# Shaping a nanobody against a glutaredoxin domain

A glutamate stands on a helix of the target, a glutaredoxin domain-containing protein from Actinomycetota, and the starting nanobody surrounds it with tyrosine, arginine and threonine. The site continues along this helix to nearby strands and a loop. Every structure and binding verdict here comes from computation, not measurement.

Target sequence: MAARSDVSQDVATDNQLIMYSTPWCGYCRRLKSQMDRAGIPYTEIDITDDPESTAFVESVNGGNQTVPTVRLPDGRALTNPTLPQLTAALAATS

Starting nanobody: EVQLVESGGGVVQPGGSLRLSCVASRITIAGDMMAWYRQTPGNQRDWLATISDNGYIKYADSVKGRFTVSRDNAKNTVYLQMNSLRPEDTALYYCRDTFRRYWGQGTLVTVSS

Folding the sequences together gives this model.
């Protein structure tokens, strides 16, 4: 239900880590668990029936809807990263 | 204050064309995935098109072949070229920066004979 108040929201998620997932993705659940334990803040986006986020995942994976795909605050994307790869990449953006 | 400002809406006859612009301020859209949506009163916003920073483009089936999205990062602007307009294209059109999750204020397109 989209209302004019949604359009006028001043809430933004600038430079946020975003994890793209599906409900049935085992690697996604594992990575989420690791990030939660490590205290790494992120926004999870379920790409199921979401053409906007599906298009992003496709754009960085050669047309494939490969998950987990993680968008770093600096705009780079990591496909199916390990936690150390993710942590190292985040440190490089600070 | 980050703003996305759509313009170019207006009244046009069926079969006509319009080009919408979306200019961003206080952010640089280079590197961002940008999208267009539209909304009729009482309904959800419908996704129309997405354009990535690397040139990947995807369209909703309802507009494929009639609408073209493009960007000019030097002007911090995204465009929507709308051809072969139909009365059902009448709506408020919104630009969106998907990574920053900002919405524009909208520009009205009315297609009527």
């Amino acid at each position: 239900m989209a209302a004019r108040s949604d359009v006028s929201q001043d809430v933004a998620t600038d430079n946020q880590l975003i994890m793209y997932s599906t409900p049935w993705c085992g690697y996604c659940r594992r990575l989420k668990s690791q990030m939660d334990r490590a205290g790494i803040p992120y926004t999870e986006i379920d790409i199921t029936d979401d053409p906007e986020s599906t298009a992003f995942v496709e754009s960085v994976n050669g047309g494939n809807q490969t998950v987990p795909t993680v968008r770093l605050p600096d705009g780079r994307a990591l496909t199916n990263p390990t936690l150390p790869q993710l942590t190292a990449a985040l440190a490089a953006t600070s | 204050e980050v703003q996305l400002v759509e313009s170019g809406g207006g009244v046009v006859q069926p079969g006509g064309s319009l080009r919408l612009s979306c200019v961003a301020s206080r952010i640089t859209i280079a590197g961002d995935m940008m999208a267009w949506y539209r909304q009729t009163p009482g309904n959800q916003r419908d996704w129309l098109a997405t354009i990535s920073d690397n040139g990947y483009i995807k369209y909703a089936d309802s507009v494929k072949g009639r609408f073209t999205v493009s960007r000019d990062n030097a002007k911090n602007t995204v465009y929507l070229q709308m051809n072969s307009l139909r009365p059902e294209d009448t709506a408020l059109y919104y630009c969106r920066d998907t990574f920053r999750r900002y919405w524009g204020q909208g520009t009205l397109v009315t297609v009527s004979s």

Numbering is sequential along each chain, not by an antibody scheme. Each variant is made from and compared with the current lead, initially the starting nanobody.

## Along the target helix

Q: The nanobody's Thr50, in CDR2, packs against the target's Ala55. Is predicted binding tighter, looser or the same with T50R?

A: Looser. No reliable pose emerges, perhaps because a long, charged arginine cannot fit so close to the helix.

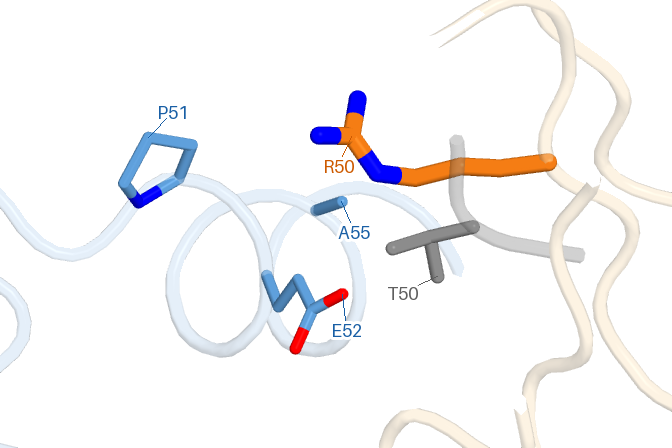
T50R near the target's Pro51, Glu52 and Ala55, with the old side chain gray, the new one orange and target residues blue. Dashes in these pictures mark polar contacts in a single prediction; only those that persist from model to model count as bonds in the text.

Q: Thr98, in CDR3, rests against the target's Glu52. Is T98S predicted to strengthen or weaken binding?

A: To strengthen it. The pose shifts, and serine both touches Glu52 and hydrogen bonds to it. Without threonine's methyl group, the hydroxyl may settle more easily beside the carboxylate. T98S enters the current lead.

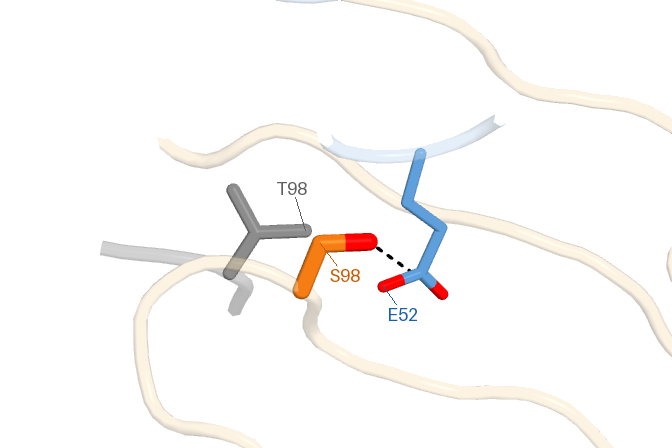
T98S beside the target's Glu52.

Q: In CDR2, Ser52 grazes the target's Ser59, while Lys58 touches its Ala55 and forms a salt bridge with its Glu58. Does S52A/K58R increase, decrease or leave unchanged the predicted binding?

A: It increases greatly. Ala52 still only grazes Ser59, while Arg58 keeps lysine's contacts and adds the target's Thr54. In the shifted pose, the nanobody's Tyr56 leaves Ala55, but its Phe99 and Arg101 gain hydrogen bonds to the target's Thr13 and Val11, respectively. That anchoring may explain the gain, though neither substitution can be credited alone. Both are kept.

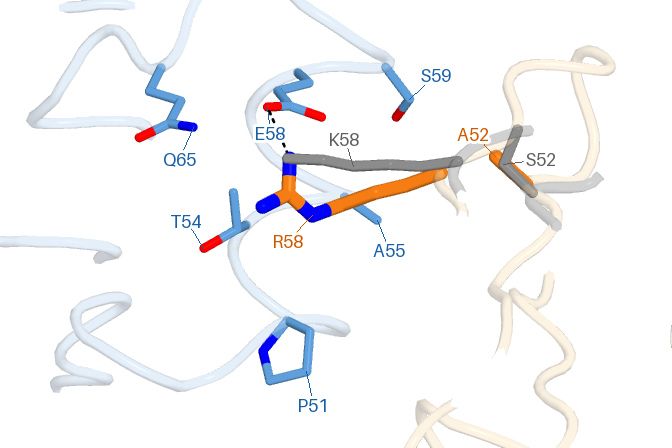
S52A/K58R near the target's Thr54, Ala55, Glu58 and Ser59.

## The CDR3 tip and the flanking loops

Q: Thr50 meets the target's Ala55. In CDR3, Phe99 packs against the target's Phe56 and Arg71 and bonds through its backbone to Thr13, while Arg100 pairs with the target's Asp14. Does T50N/F99E/R100Y hold on more tightly in the model?

A: Seemingly not; its grip loosens sharply. No dependable pose is found, and the blame cannot be divided among the three substitutions.

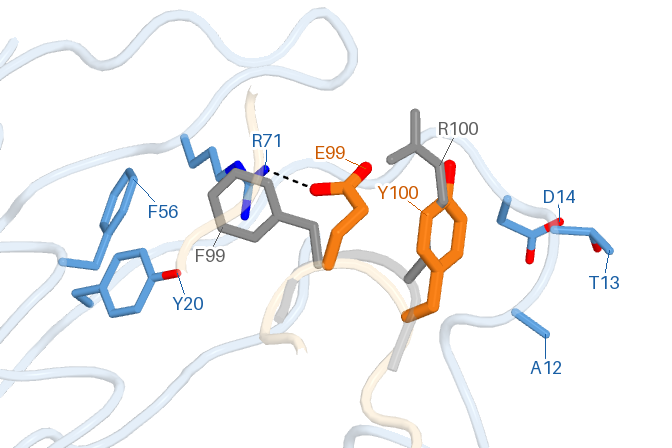
F99E and R100Y, from T50N/F99E/R100Y, near the target's Thr13, Asp14, Phe56 and Arg71.

Q: Is F99E alone, replacing the ring that lies against the target's Phe56 and Arg71, a predicted downgrade?

A: Yes, a large one. Glutamate forms a salt bridge with Arg71 but loses the packing and the Thr13 bonds, and the nanobody's Arg100 stops packing against the target's Asp14. A charge pair apparently cannot replace the ring's broad nonpolar surface.

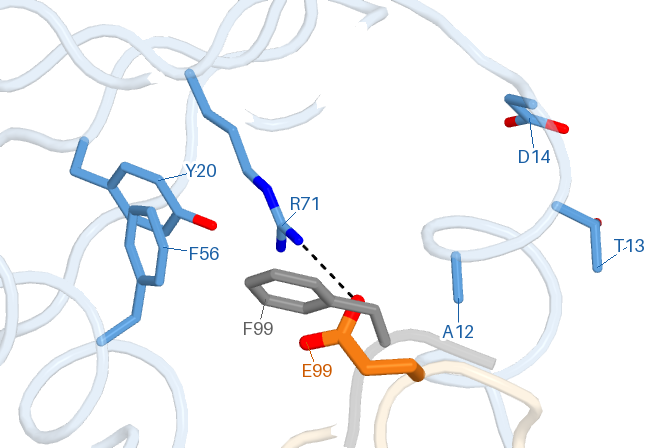
F99E near the target's Thr13, Phe56 and Arg71.

Q: Ala30, in CDR1, has no lasting contact with the target. What is the predicted verdict on A30I?

A: About the same. Isoleucine finds no partner either, and the nanobody's Arg101 loses its bond to the target's Val11 at no evident cost. The variant is set aside.

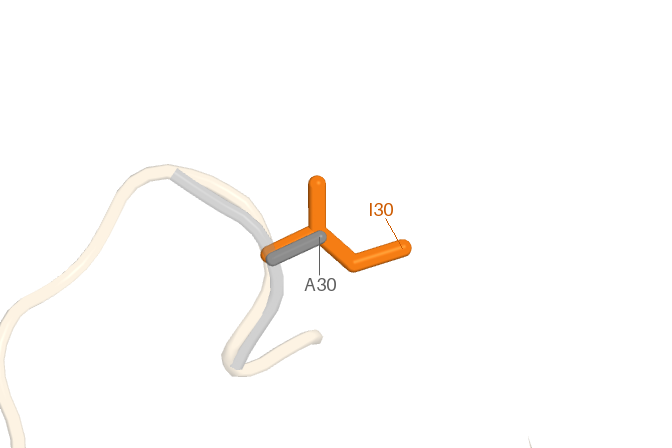
A30I, with no target residue close enough to draw.

Q: Phe99 bridges the target's Phe56, Arg71 and Thr13. Is F99M expected to strengthen or weaken binding?

A: To weaken it. Methionine still touches Phe56 and Arg71, but the Thr13 bonds vanish, and the nanobody's Arg100 and Arg101 lose contacts with the same target loop. A flexible chain may supply nonpolar surface without holding CDR3 in place as the ring does.

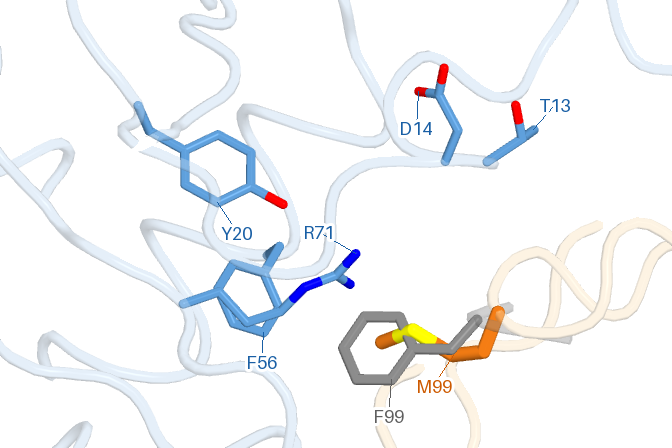
F99M near the target's Thr13, Phe56 and Arg71.

Q: Asn54, in CDR2, hydrogen bonds to the backbone of the target's Ser59. How should the predicted effect of N54H be classified?

A: Binding decreases. Histidine makes no stable contact, suggesting that the smaller amide better suits the reach and angle of this bond.

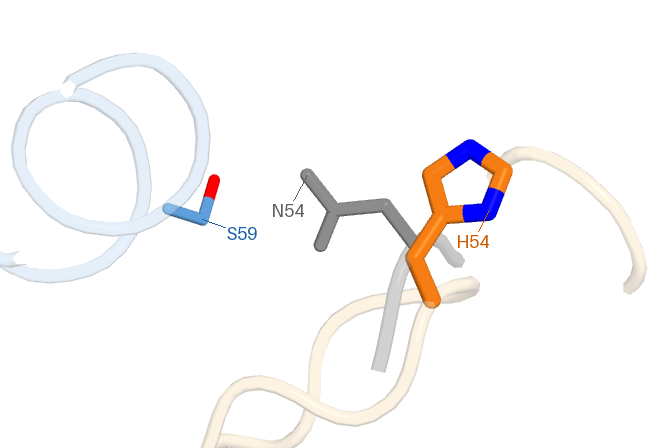
N54H beside the target's Ser59.

## Across CDR2 and CDR3

Q: Ala52 brushes the target's Ser59, Ser98 bonds to its Glu52, and Arg101 in CDR3 runs along its loop from Gln9 to Ala12. Does A52S/S98T/R101G grip more tightly in the model?

A: Seemingly not; its grip loosens. Ser52 remains marginal, Thr98 touches Glu52 without the hydrogen bond, and Gly101 only skims Ala12. Arg100 also loses its packing against the target's Asp14. Any of these changes could contribute.

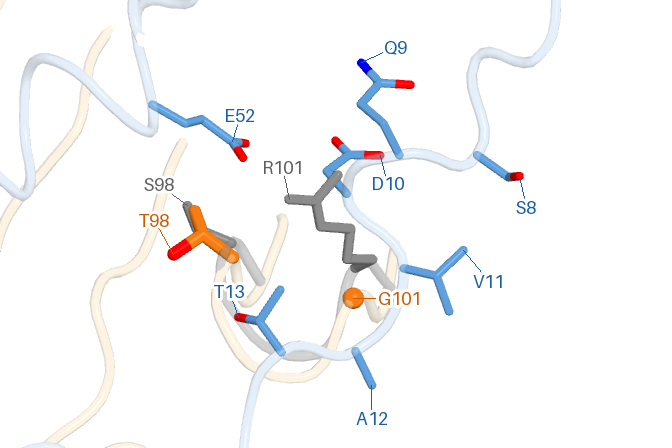
S98T and R101G, from A52S/S98T/R101G, near the target's Glu52 and its loop from Ser8 to Thr13.

Q: Tyr56, in CDR2, bonds to the target's Glu58 and touches its Ser59. Ser98 bonds to the target's Glu52, and Phe99 lies against its Phe56 and Arg71. Is Y56H/S98F/F99Y a predicted step down?

A: Yes. The pose moves, and His56 keeps tyrosine's contacts while adding the target's Ala55. Phe98 trades the hydrogen bond for packing against the target's Glu52, Ser53 and Phe56, while Tyr99 loses Phe56. The two CDR3 rings may compete for space, but no substitution is isolated.

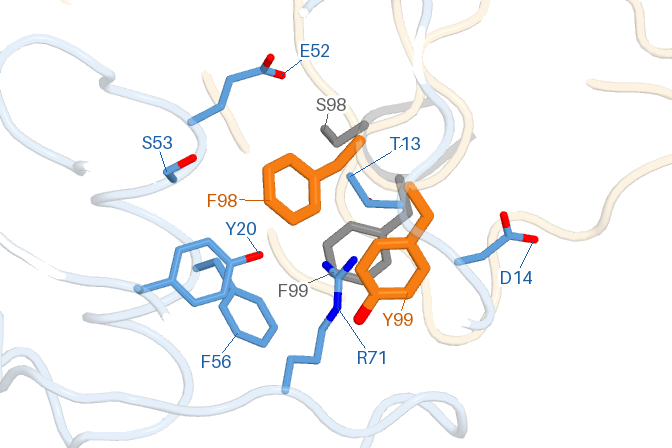
S98F and F99Y, from Y56H/S98F/F99Y, near the target's Glu52, Ser53, Phe56 and Arg71.

Q: Ile57, in CDR2, has no steady partner. Arg58 meets the target's Thr54, Ala55 and Glu58, and Arg101 lines its Gln9 to Ala12. Is I57T/R58K/R101G modelled as tighter, looser or the same?

A: Tighter. Thr57 makes no steady contact, Lys58 keeps Ala55 and the Glu58 salt bridge, and Gly101 barely reaches the target's Asp10. The nanobody's Tyr56 regains Ala55. The contacts do not readily explain the gain, but neither arginine appears essential. All three substitutions join the current lead.

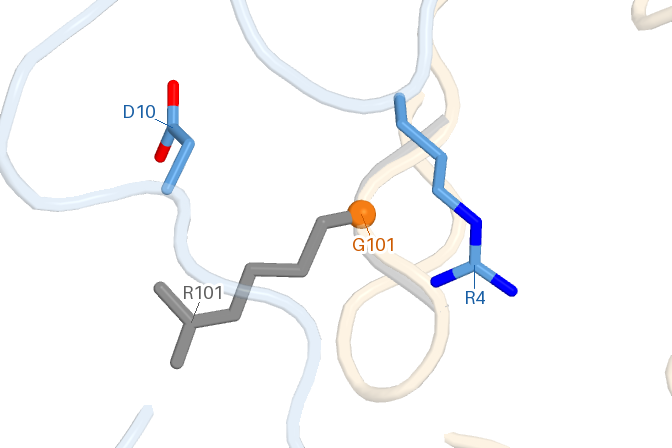
R101G, from I57T/R58K/R101G, near the target's Arg4 and Asp10, with the old binder laid onto the new pose.

Q: Phe99 now bonds to the backbones of the target's Thr13 and Asp14, besides packing against its Phe56 and Arg71. Is F99L predicted to strengthen or weaken binding?

A: To weaken it greatly. Leucine retains Arg71 and a backbone bond to Thr13 but loses Phe56 and Asp14. Ring shape seems to matter beyond hydrophobicity alone.

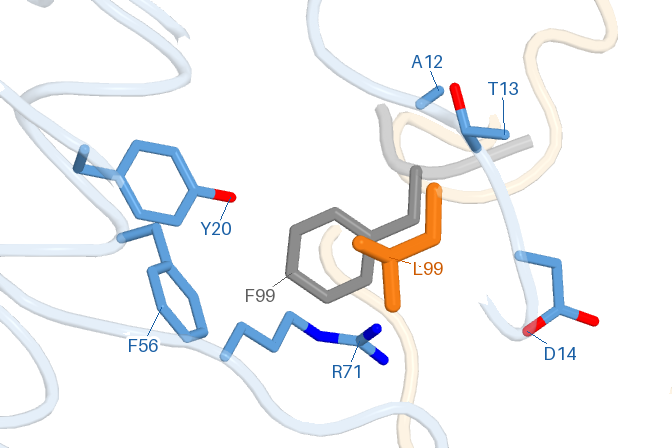
F99L near the target's Thr13, Asp14, Phe56 and Arg71.

Q: Ala52 skims the target's Ser59, Lys58 pairs with its Glu58, and Ser98 bonds to its Glu52. Does predicted binding rise, fall or hold with A52S/K58R/S98T?

A: It falls steeply, although the direct contacts survive, even the Glu52 hydrogen bond. Tyr56 leaves the target's Ala55, and Phe99 loses a bond to its Thr13. Since Arg58 belonged to an earlier lead, the returns to Ser52 and Thr98 are plausible suspects, perhaps altering how the loops sit.

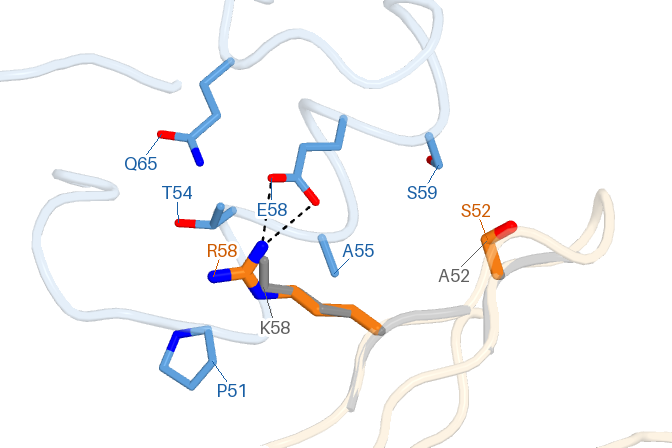
A52S and K58R, from A52S/K58R/S98T, near the target's Ala55, Glu58 and Ser59.

## CDR1 and the helix face

Q: Ala30 still has no steady partner on the target. Does A30R hold on more tightly in the model?

A: Seemingly not; its grip stays similar. The pose shifts, but arginine finds no partner, as expected for a position outside the interface. The current lead stays.

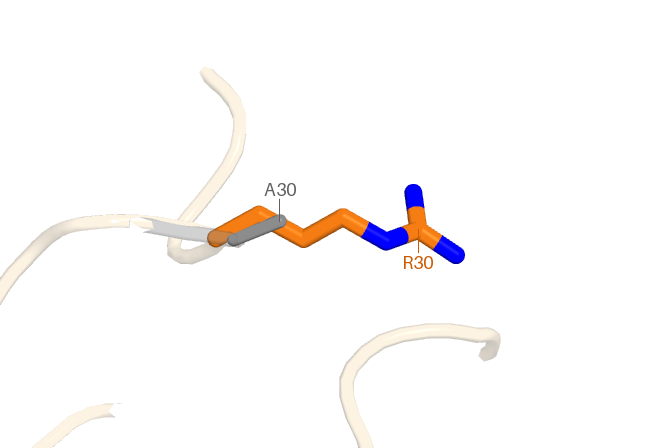
A30R, with no target residue within drawing range.

Q: Tyr56 lies across the target's Ala55, Glu58 and Ser59 and hydrogen bonds to Glu58. Should Y56R be considered a predicted downgrade?

A: Yes, a severe one, with no trustworthy pose. Arginine could in principle pair with Glu58, but this surface may need a ring lying against it.

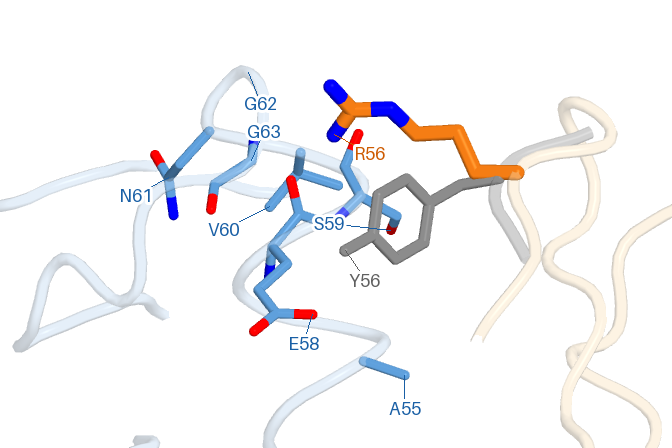
Y56R near the target's Ala55, Glu58 and Ser59, with the variant laid onto the earlier design's pose.

## Facing the target's N-terminal loop

Q: Phe99 links the target's Phe56 and Arg71 to its Thr13 and Asp14, while Gly101 grazes its Asp10. What is the predicted verdict on F99Q/G101E?

A: Much looser. In a shifted pose, Gln99 keeps only a backbone bond to Thr13, and Glu101 touches the target's Ala12. Losing the ring is a likely cause, though adding negative charge near an acidic loop may also hurt.

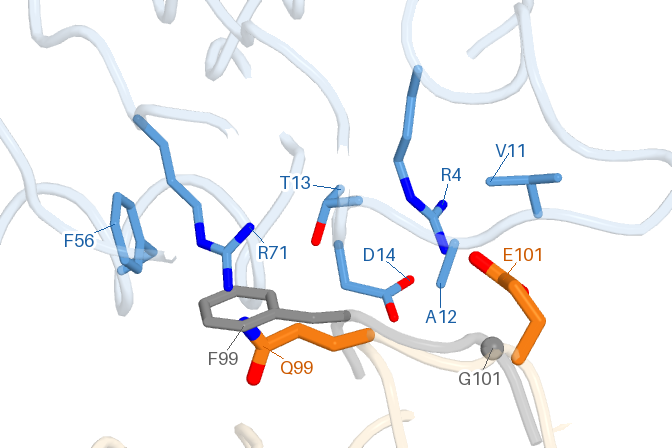
F99Q/G101E near the target's Ala12, Thr13, Phe56 and Arg71.

Q: Ser98 bonds to the target's Glu52, Arg100 packs against its Asp14, and Gly101 brushes its Asp10. Is S98R/R100Q/G101H expected to strengthen or weaken binding?

A: To weaken it greatly. Arg98 gains a salt bridge to the target's Asp50 and a hydrogen bond to its Ser53, and His101 touches its Asp10 and Val11. However, Gln100 scarcely reaches Asp14, and Phe99 loses its bonds to the target's Thr13. The new contacts may come at the cost of CDR3's anchoring.

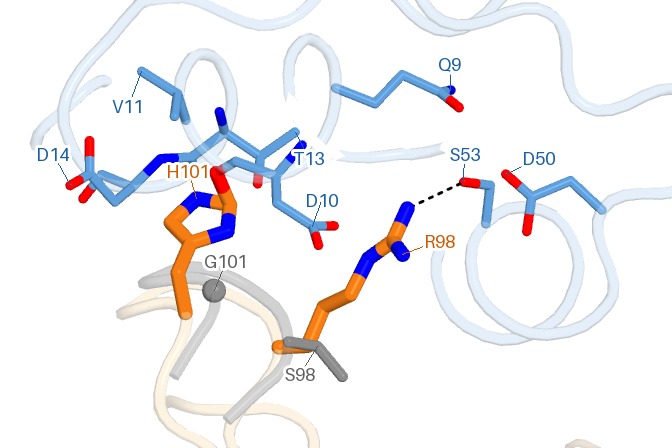
S98R and G101H, from S98R/R100Q/G101H, near the target's Asp10, Val11, Asp50 and Ser53.

Q: Ala35, in CDR1, sits against the target's Glu52, and Gly101 just reaches its Asp10. How does A35K/G101W affect predicted binding?

A: It decreases sharply, and no convincing pose forms. Lysine may crowd Glu52 despite the complementary charge, or tryptophan may obstruct the target loop.

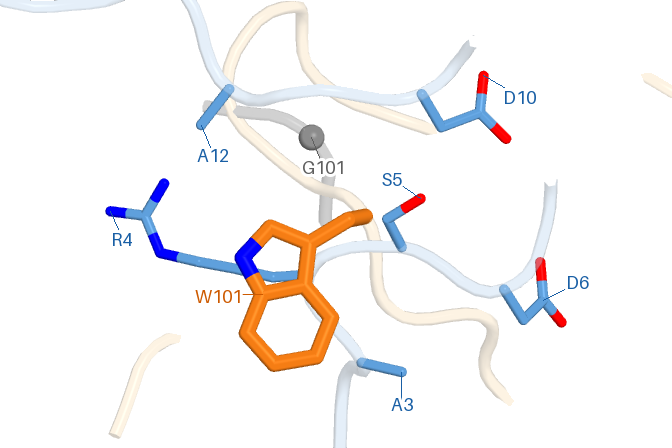
G101W, from A35K/G101W, near the target's Arg4, Asp6, Asp10 and Ala12, with the variant laid onto the earlier design's pose.

## What this target wants

The best design carries S52A/I57T/T98S/R101G, with lysine restored at position 58. It has a confidently modelled interface and is predicted to bind far better than the starting nanobody.

Final sequence: EVQLVESGGGVVQPGGSLRLSCVASRITIAGDMMAWYRQTPGNQRDWLATIADNGYTKYADSVKGRFTVSRDNAKNTVYLQMNSLRPEDTALYYCRDSFRGYWGQGTLVTVSS

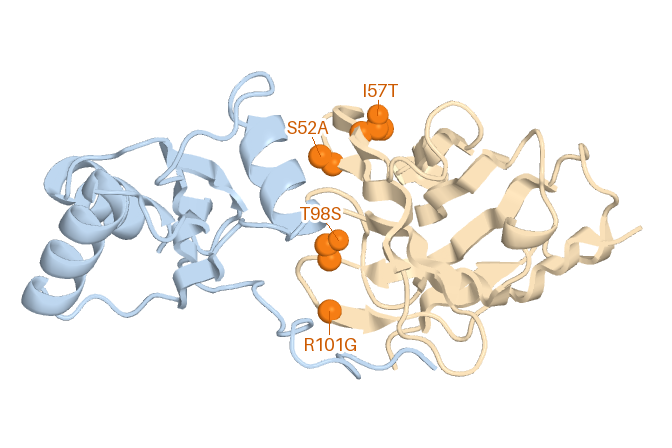
The final complex, with the target pale blue, the binder pale orange and side chains that differ from the start as orange spheres.

The predictions favor surrounding the target's Glu52 with a small Ser98 and Ala35, alongside the polar Tyr37 and charged Arg96. They favor phenylalanine at binder position 99, packing against the target's Phe56 and Arg71 while its backbone bonds to Thr13 and Asp14, with the nanobody's Arg100 beside it.

Along the helix, they favor a compact Thr50, a small Ala52, Asn54 for the target's Ser59 backbone, and the Tyr56 ring with lysine or arginine at 58 for the target's Glu58. The nanobody's Met33 and Trp47 add packing but are never varied. Position 30 tolerates change, and position 101 can do without a side chain.

The predictions argue against replacing Phe99, crowding the helix with long side chains, or trading a close fit for an extra salt bridge.